The starting design is a 121-residue nanobody that sits with its CDR3 loop across a helical patch of its target, an MmcQ/YjbR family DNA-binding protein from Actinomycetes.

Target sequence: MLQISEVDRLAAALAGVRRSTTDGLAQWRYHGRLVARQIDGTTLVIRADFDYRDWLLRQFPDTFSVPARYAKHMMVIADLTNGDAGAIEDALEAAWQLQRSAD

Starting nanobody: QGQLVESGGGLVQPGGSLRLSCADAGDIASRRSRAWYRQAPGKERELVARITPDGSADYADFVKGRFTISRDNAKSTLYLQMNSLKPEDTAMYYCARLFLYPPPYEGLAYWGQGTRVTVSA

Backbone model:
């Protein structure tokens, strides 16, 4: 189980990532590009390219999901309550690397 | 932070030794497997050595006992002791922070700018 405060600490270790809040929900961006954002108290959207997202869904089906509205976007949903904390940590770092590569 | 900084490279004669160092971010680095990769001109980057958080190490076959990987978790520093160096060891050497669950394809390790090792007669 991950708390949002733990997600904050993980994101703060990623160079150039800035936190902001919209309607009480946190989001983390690198140079204006989304790394992750909170959907509710226990759920994140995390940027993920399609190959990595497919691998995450296969390996961690209880942690990650993709609702229909995100199918064509490079994002994945993570469950902070029941999900694998290490897989979510890896996904956050991968999202940061993805946004860094766009520079 | 997240920036990896490799150092310790240089020019050395065959049979010589070098010790490479790599500084990384504190708590993140200490919880991860870490590795040394190398890339010679025109070749793909290849694994040299890998070490787990608890100190278990694996080596590429070409190392043949000549290199030793080690880590100091308190200083978040990774080392590669390179002995009996050969001209074919000439390459750019990179340290990497590995994912806890790396996928089978490339591109998801984080690594630095590298340090150059040149072994020439």
């Amino acid at each position: 189980m991950l708390q949002i405060s733990e997600v904050d600490r993980l994101a703060a270790a990623l160079a150039g990532v800035r936190r902001s809040t919209t309607d009480g929900l946190a989001q983390w961006r690198y140079h204006g590009r989304l790394v992750a954002r909170q959907i509710d108290g226990t759920t994140l959207v995390i940027r993920a390219d399609f190959d990595y997202r497919d691998w995450l869904l296969r390996q961690f089906p209880d942690t990650f999901s993709v609702p229909a509205r995100y199918a064509k976007h490079m994002m994945v949903i993570a469950d902070l309550t029941n999900g694998d904390a290490g897989a979510i940590e890896d996904a956050l770092e991968a999202a940061w690397q993805l946004q860094r590569s766009a520079d | 932070q997240g920036q990896l900084v490799e150092s310790g490279g240089g020019l050395v004669q065959p049979g010589g030794s070098l010790r490479l160092s790599c500084a990384d971010a504190g708590d993140i680095a200490s919880r991860r497997s870490r590795a040394w990769y190398r890339q010679a001109p025109g070749k793909e980057r290849e694994l040299v050595a890998r070490i787990t958080p608890d100190g278990s190490a694996d080596y590429a076959d070409f190392v043949k006992g000549r290199f030793t990987i080690s880590r100091d978790n308190a200083k978040s520093t990774l080392y590669l002791q390179m002995n009996s160096l050969k001209p074919e060891d000439t390459a750019m050497y990179y340290c990497a922070r590995l994912f806890l669950y790396p996928p089978p394809y490339e591109g998801l390790a984080y690594w630095g700018q590298g340090t150059r090792v040149t072994v020439s007669a």

Numbering runs sequentially along each chain, with no antibody scheme. The binder's Arg32, in CDR1, and Arg97, in CDR3, face an acidic stretch of the target formed by Glu89, Asp90 and Glu93. Binder residues Phe99, Leu100 and Tyr101 gather around the same helix, while Pro103, Pro104 and Tyr105 cover the area around target Tyr52 and Trp55.

All structures here are predictions, and every effect on binding is computed from them, not measured. Each variant is compared with the parent sequence, meaning the best design so far.

## Tyr110→Asp

Problem: In CDR3, Tyr110 rests against target Trp96. What's the likely effect of Tyr110→Asp?

Solution: A predicted loss in binding, so the swap is dropped. Asp110 still touches target Trp96 and adds a salt bridge to target Arg100, but binder Pro103 loses contact with target Trp55. A negative charge near the acidic stretch may cost more than the bridge repays.

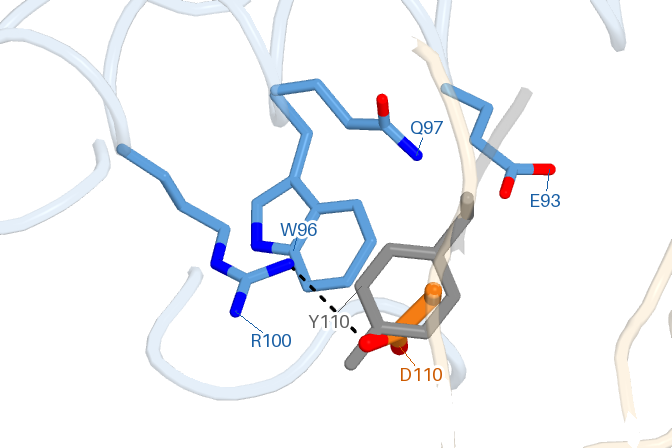
Tyr110→Asp, with the old side chain in gray, the new one in orange, and target Glu93, Trp96, Gln97 and Arg100 in blue. Throughout, dashed lines are the polar contacts of just the one model drawn; the description keeps to bonds found in a majority of the models.

## Arg97→Val and Gly107→His

Problem: Arg97 forms a salt bridge with target Glu93, and Gly107, also in CDR3, grazes target Gln97. True or false: Arg97→Val with Gly107→His changes binding very little.

Solution: False; predicted binding deteriorates sharply, and the nanobody cannot be placed reliably. Valine cannot form the bridge, and histidine may restrict a flexible part of the loop. Either could be responsible.

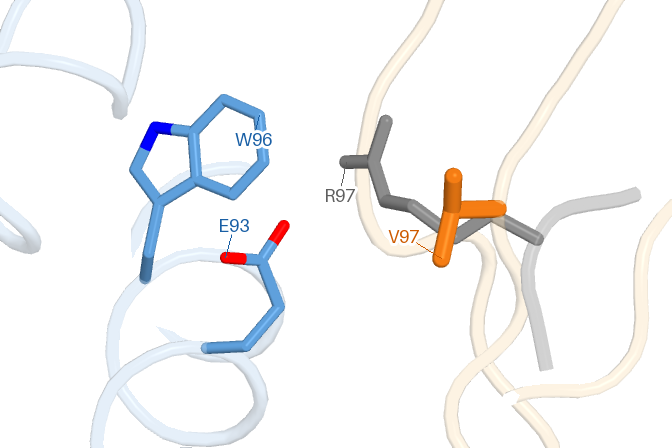
Arg97→Val beside target Glu93 and Trp96.

## Leu100→Tyr

Problem: Leu100 lies against target Gly86 and Asp90, and its backbone hydrogen-bonds to the latter. Would ordering Leu100→Tyr give me a better binder?

Solution: No, a much worse one is predicted. The complex is too uncertain to read contacts from, but tyrosine's polar hydroxyl may be hard to accommodate against the helix.

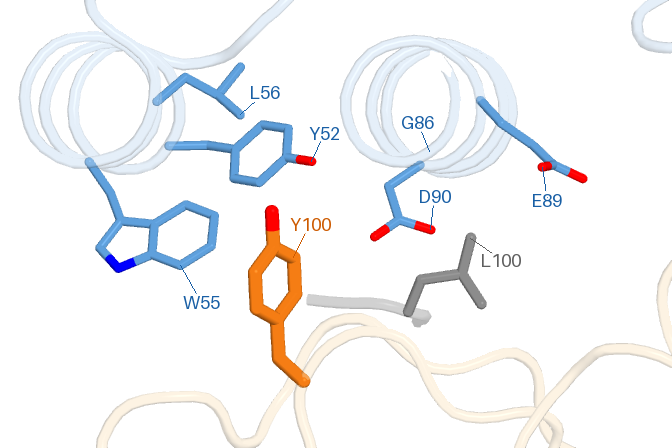
Leu100→Tyr overlaid on the parent's pose, near target Gly86, Glu89 and Asp90.

## Arg32→Asn and Tyr101→Leu

Problem: Arg32 pairs with target Glu89, Asp90 and Glu93. Tyr101 nestles among target Phe60, Gly86 and Ala87 and hydrogen-bonds to target Asp84. What should we expect from Arg32→Asn with Tyr101→Leu?

Solution: A large loss in predicted binding, with no trustworthy arrangement of the pair. A complementary charge and a hydrogen-bonding aromatic side chain disappear together, so their costs cannot be separated.

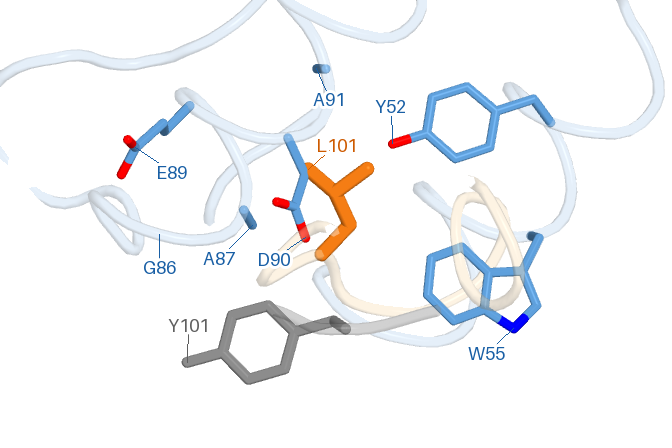
Tyr101→Leu placed on the parent's pose, with target Gly86, Ala87 and Asp90.

## Pro104→Thr

Problem: Midway along CDR3, Pro104 leans on target Trp55. True or false: Pro104→Thr leaves binding about the same.

Solution: False; computed binding falls steeply, and the binding mode becomes unclear. Proline both restricts the backbone and fits well against aromatic rings, and threonine probably does neither job as well.

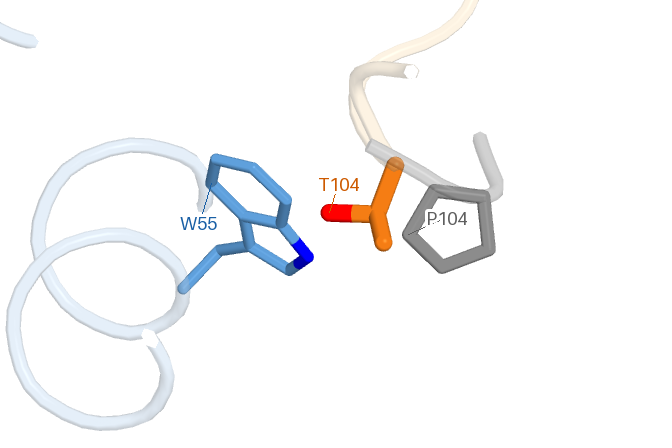
Pro104→Thr next to target Trp55.

## Arg97→Pro

Problem: Arg97 reaches target Glu93 from the base of CDR3. Would Arg97→Pro improve on the parent sequence?

Solution: No, it is expected to bind far worse, and no dependable complex emerges. Proline removes the positive charge and may also distort the strand leading into the loop.

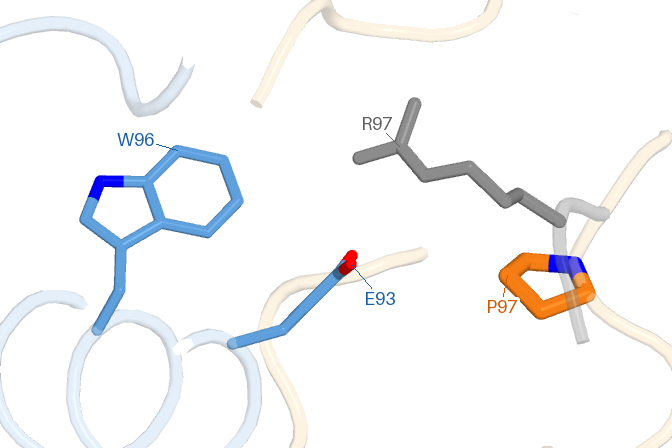
Arg97→Pro superimposed on the parent's pose, by target Glu93 and Trp96.

## Phe99→His and Leu100→Tyr

Problem: Phe99 covers target Asp90, Glu93 and Ala94, while Leu100 meets target Gly86 and Asp90. What's the likely effect of Phe99→His with Leu100→Tyr?

Solution: A heavy predicted loss, leaving the nanobody's position in doubt. Leu100→Tyr has that effect alone, so this variant says little about histidine.

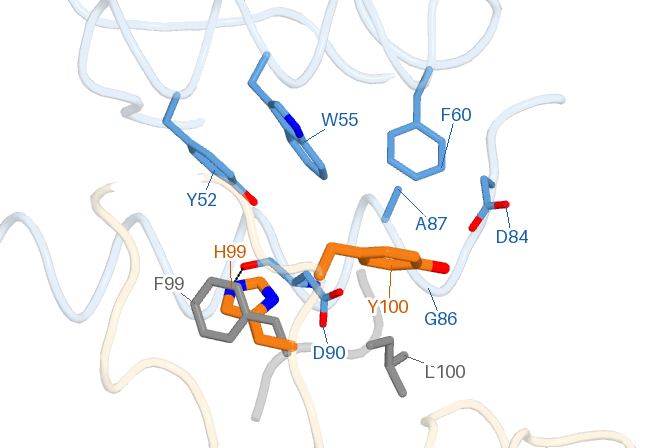
Phe99→His and Leu100→Tyr, with target residues including Tyr52, Gly86 and Asp90.

## Pro104→Trp

Problem: Pro104 sets its compact ring against target Trp55. True or false: Pro104→Trp makes little difference to binding.

Solution: False; modelled binding is much poorer, with no convincing fit. Since small threonine and bulky tryptophan both fare badly, proline's influence on loop shape may be what counts.

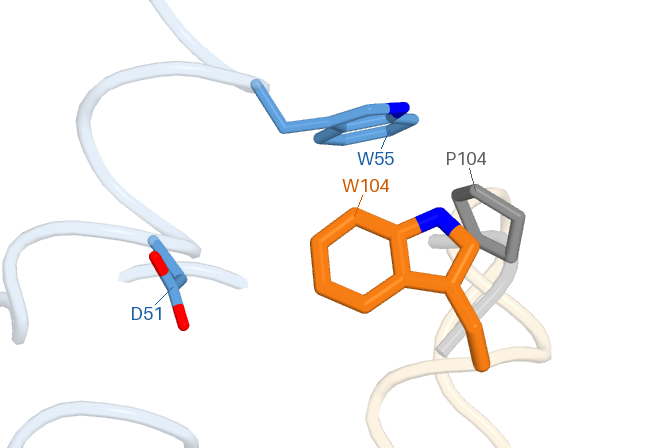
Pro104→Trp near target Asp51 and Trp55.

## Leu100→Phe and Tyr105→Ala

Problem: Leu100 touches target Gly86 and Asp90. Tyr105 contacts target Asp51 and Tyr52, hydrogen-bonding to the latter's backbone. Would ordering Leu100→Phe with Tyr105→Ala give me a better binder?

Solution: Yes, a better binder is predicted, and both swaps enter the parent sequence. Phe100 keeps leucine's contacts and extends to target Glu89, while Ala105 makes no consistent contact. The broader ring may cover the helix better without the burden of a hydroxyl, though neither swap is tested alone.

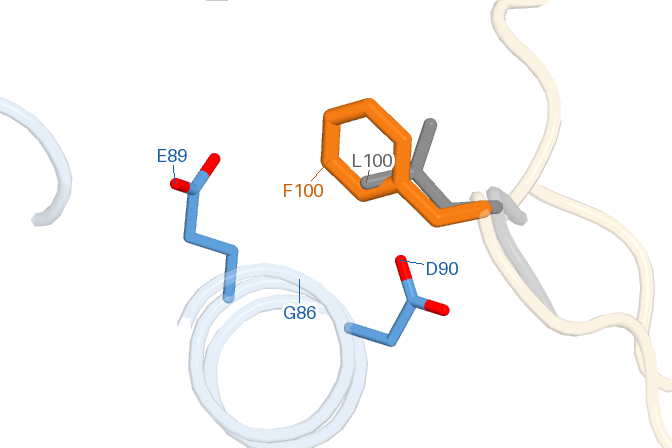
Leu100→Phe against target Gly86, Glu89 and Asp90.

## Phe99→Tyr

Problem: In the updated parent sequence, Phe99 still lies over target Asp90, Glu93 and Ala94. What is Phe99→Tyr likely to do?

Solution: Predicted binding drops a long way, and the nanobody finds no clear seat. The only addition is a hydroxyl, which suggests a snug site with no room or partner for it.

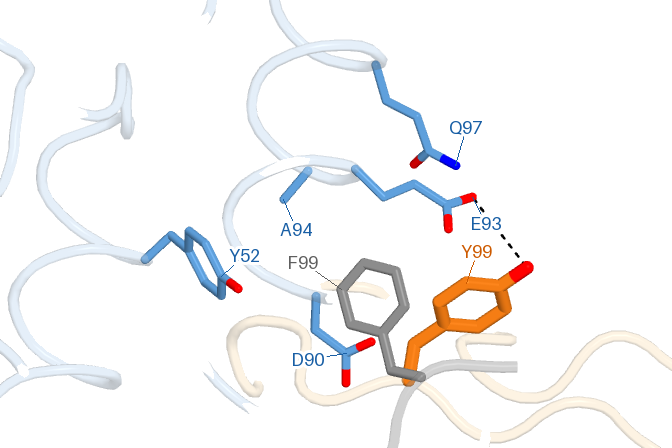
Phe99→Tyr among target Tyr52, Asp90, Glu93 and Ala94.

## Phe99→Gln and Tyr101→Ser

Problem: Phe99 sits on the acidic helix, and Tyr101 reaches target Phe60 and Asp84. True or false: Phe99→Gln with Tyr101→Ser hardly alters binding.

Solution: False; binding is predicted to weaken greatly. Gln99 touches only target Asp90. Ser101 retains target Phe60 and a backbone hydrogen bond to target Asp90, but loses target Asp84, Gly86 and Ala87. Binder Arg32 gains a salt bridge to target Glu89, apparently too little to offset the missing rings.

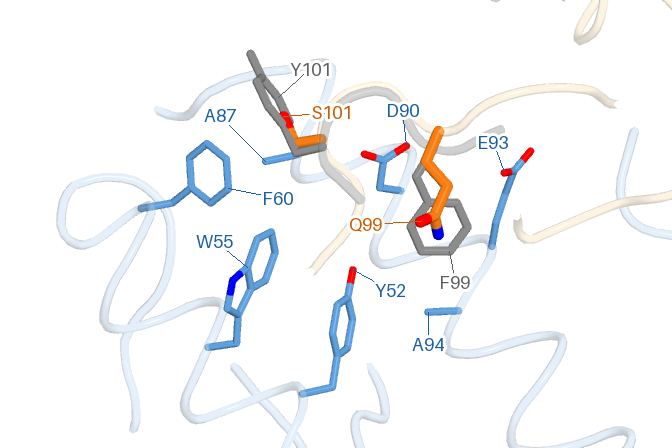
Phe99→Gln and Tyr101→Ser, with target Phe60, Ala87, Asp90 and Ala94.

## Arg97→His and Ala109→Asp

Problem: Arg97 presses against target Glu93 in a salt bridge, and CDR3's Ala109 just brushes target Gln97. Would Arg97→His with Ala109→Asp beat the parent sequence?

Solution: No, the prediction is far worse and the placement unreliable. Histidine is shorter than arginine and mostly neutral, and aspartate is negative, so both plausibly make a poorer match for this acidic surface.

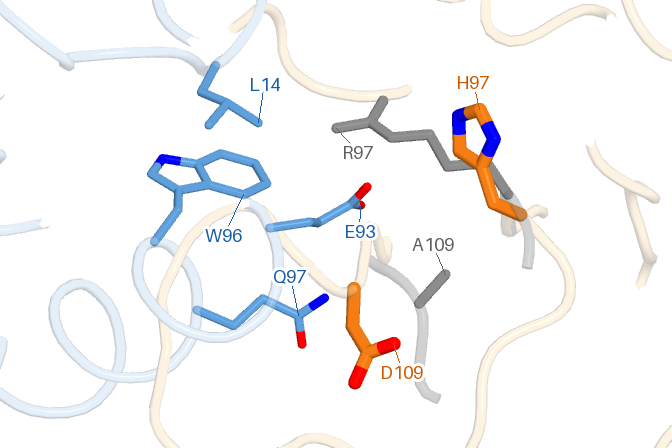
Arg97→His and Ala109→Asp overlaid on the parent's pose, near target Glu93, Trp96 and Gln97.

## Arg32→Asn and Phe99→Ile

Problem: Arg32 now forms salt bridges with target Asp90 and Glu93, which binder Phe99 also touches. What's the likely effect of Arg32→Asn with Phe99→Ile?

Solution: A severe loss in computed binding, without a well-defined complex. The cause could be the missing charge, the exchange of a flat ring for a branched side chain, or both.

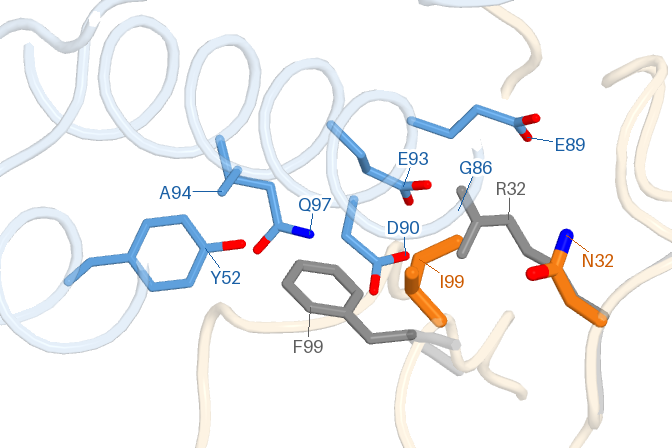
Arg32→Asn and Phe99→Ile set on the parent's pose, with target Glu89, Asp90, Glu93 and Ala94.

## Phe99→Leu and Ala109→Glu

Problem: Phe99 spans target Asp90, Glu93 and Ala94, while Ala109 skims target Gln97. True or false: Phe99→Leu with Ala109→Glu changes binding very little.

Solution: False; predicted binding declines. Leu99 reaches only target Asp90, and Glu109 finds no lasting partner. Binder Arg97 also loses its close packing against target Glu93. Leucine seems to fill only part of the ring's space, although the added negative charge may contribute.

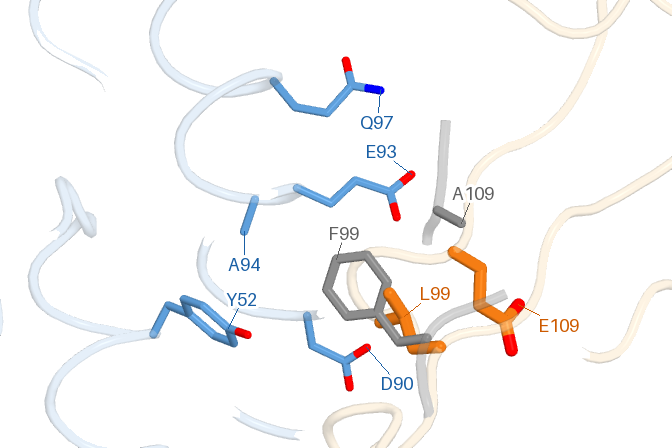
Phe99→Leu and Ala109→Glu beside target Asp90, Glu93, Ala94 and Gln97.

## Phe99→Gln and Pro104→Tyr

Problem: Phe99 rests on the acidic helix, and Pro104 on target Trp55. Would ordering Phe99→Gln with Pro104→Tyr get me a stronger binder?

Solution: No, a much weaker one is expected, and the nanobody shifts. Gln99 touches target Asp90 and hydrogen-bonds to target Glu93. Tyr104 leaves the tryptophan for target Tyr52 and Ala94, with a hydrogen bond to target Asp49, while binder Tyr101 loses target Phe60. The new hydrogen bonds apparently cannot replace the original fit.

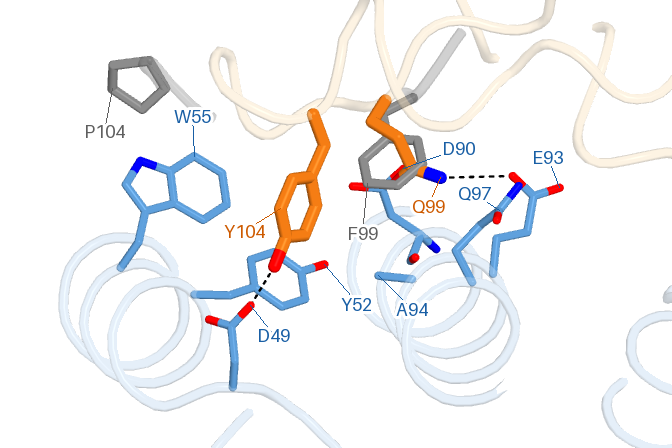
Phe99→Gln and Pro104→Tyr, with target Asp49, Tyr52, Trp55 and Glu93.

## Tyr101→Lys

Problem: Tyr101 fills the space by target Phe60, Gly86 and Ala87 and hydrogen-bonds to target Asp84. What should we expect from Tyr101→Lys?

Solution: A large predicted loss, with no credible docking arrangement. Lysine's charge might seem suited to the nearby acids, but the site probably depends on tyrosine's flat ring and well-placed hydroxyl.

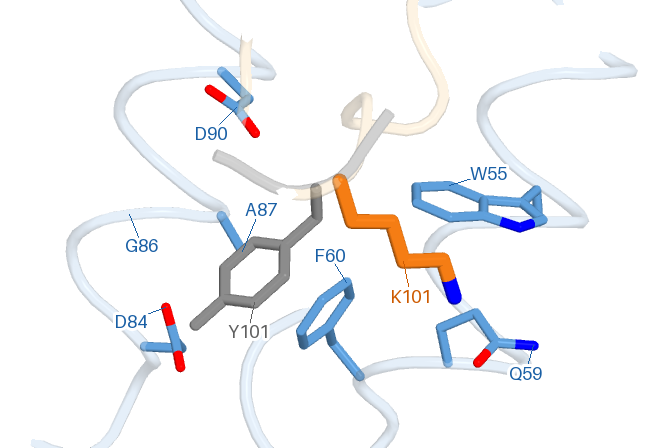
Tyr101→Lys superimposed on the parent's pose, among target Phe60, Asp84, Ala87 and Asp90.

## Arg32→Val

Problem: From CDR1, Arg32 pairs with target Asp90 and Glu93. True or false: Arg32→Val leaves binding nearly unchanged.

Solution: False; modelled binding deteriorates badly, and the interface is uncertain. This swap isolates position 32, suggesting that its long, positive side chain helps hold the nanobody against the acids.

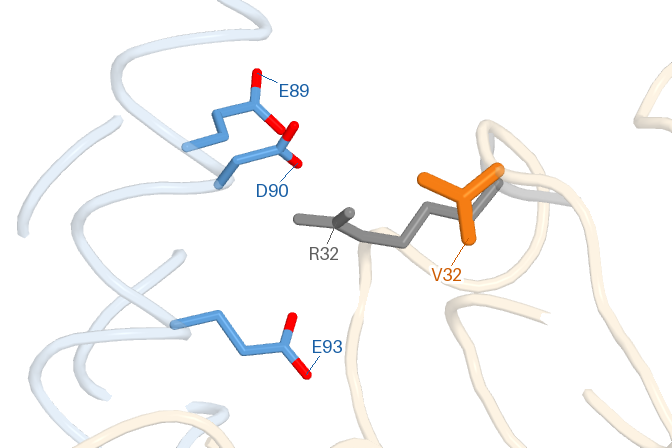
Arg32→Val placed on the parent's pose, facing target Glu89, Asp90 and Glu93.

## Tyr110→Thr

Problem: In the current parent sequence, Tyr110 lies against target Trp96, Gln97 and Arg100. Would Tyr110→Thr give me a better binder than I have now?

Solution: Yes, a far better one is predicted, and the swap is kept. Thr110 stays against target Trp96 and hydrogen-bonds to target Glu93 and Gln97, and the backbone of binder Ala109 also bonds to that glutamine. Elsewhere, binder Arg32 trades its salt bridge with target Asp90 for one with Glu89, and binder Arg97 loses packing against target Glu93 but keeps its bridge. A small, neutral hydroxyl side chain probably lets the loop settle against the helix without the charge that aspartate brings.

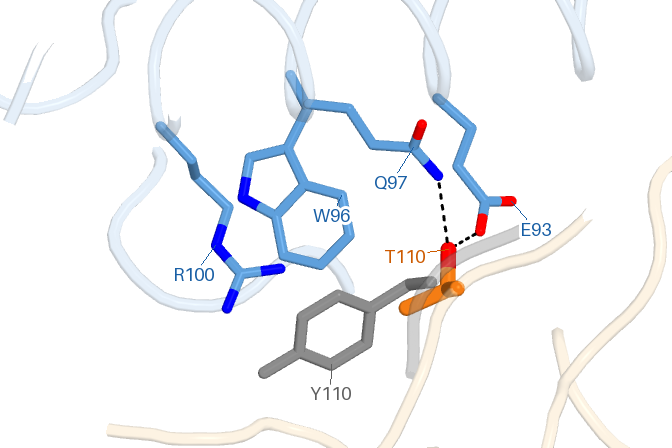
Tyr110→Thr with target Glu93, Trp96, Gln97 and Arg100.

## What this target wants

The best design carries Leu100→Phe, Tyr105→Ala and Tyr110→Thr. It is predicted to bind far better than the start, with a confidently modelled interface.

Final sequence: QGQLVESGGGLVQPGGSLRLSCADAGDIASRRSRAWYRQAPGKERELVARITPDGSADYADFVKGRFTISRDNAKSTLYLQMNSLKPEDTAMYYCARLFFYPPPAEGLATWGQGTRVTVSA

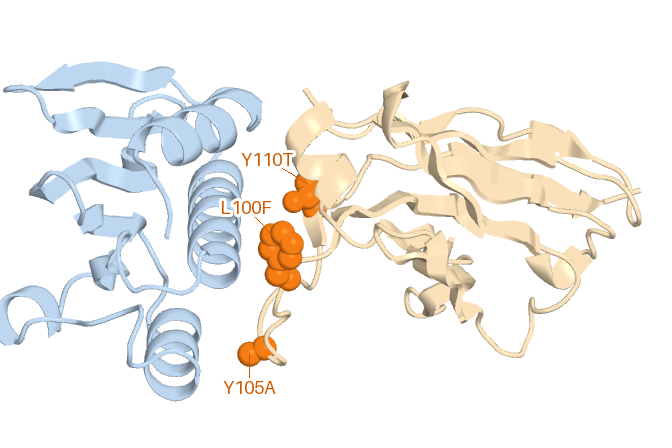
The whole final complex, with the target in pale blue, the binder in pale orange and the side chains that differ from the start as orange spheres.

The predictions favor a binder that meets the target's acidic helix with both positive charge and closely fitted rings. Arginines at binder positions 32 and 97 supply salt bridges, joined in the final design by Arg31. Phenylalanine suits positions 99 and 100, though the gain with Phe100 is seen only alongside Ala105. Position 101 favors tyrosine, which combines packing with a hydrogen bond to target Asp84.

Further along CDR3, the predictions favor proline at 104 against target Trp55, and small, polar threonine at 110 for hydrogen bonds to target Glu93 and Gln97. Position 105 can do without its ring, at least when Phe100 is present.

The changes they disfavor are removing Arg32 or Arg97, putting tyrosine at 99 or 100, giving up the rings at 99 and 101, replacing Pro104, and placing a negative charge at 110.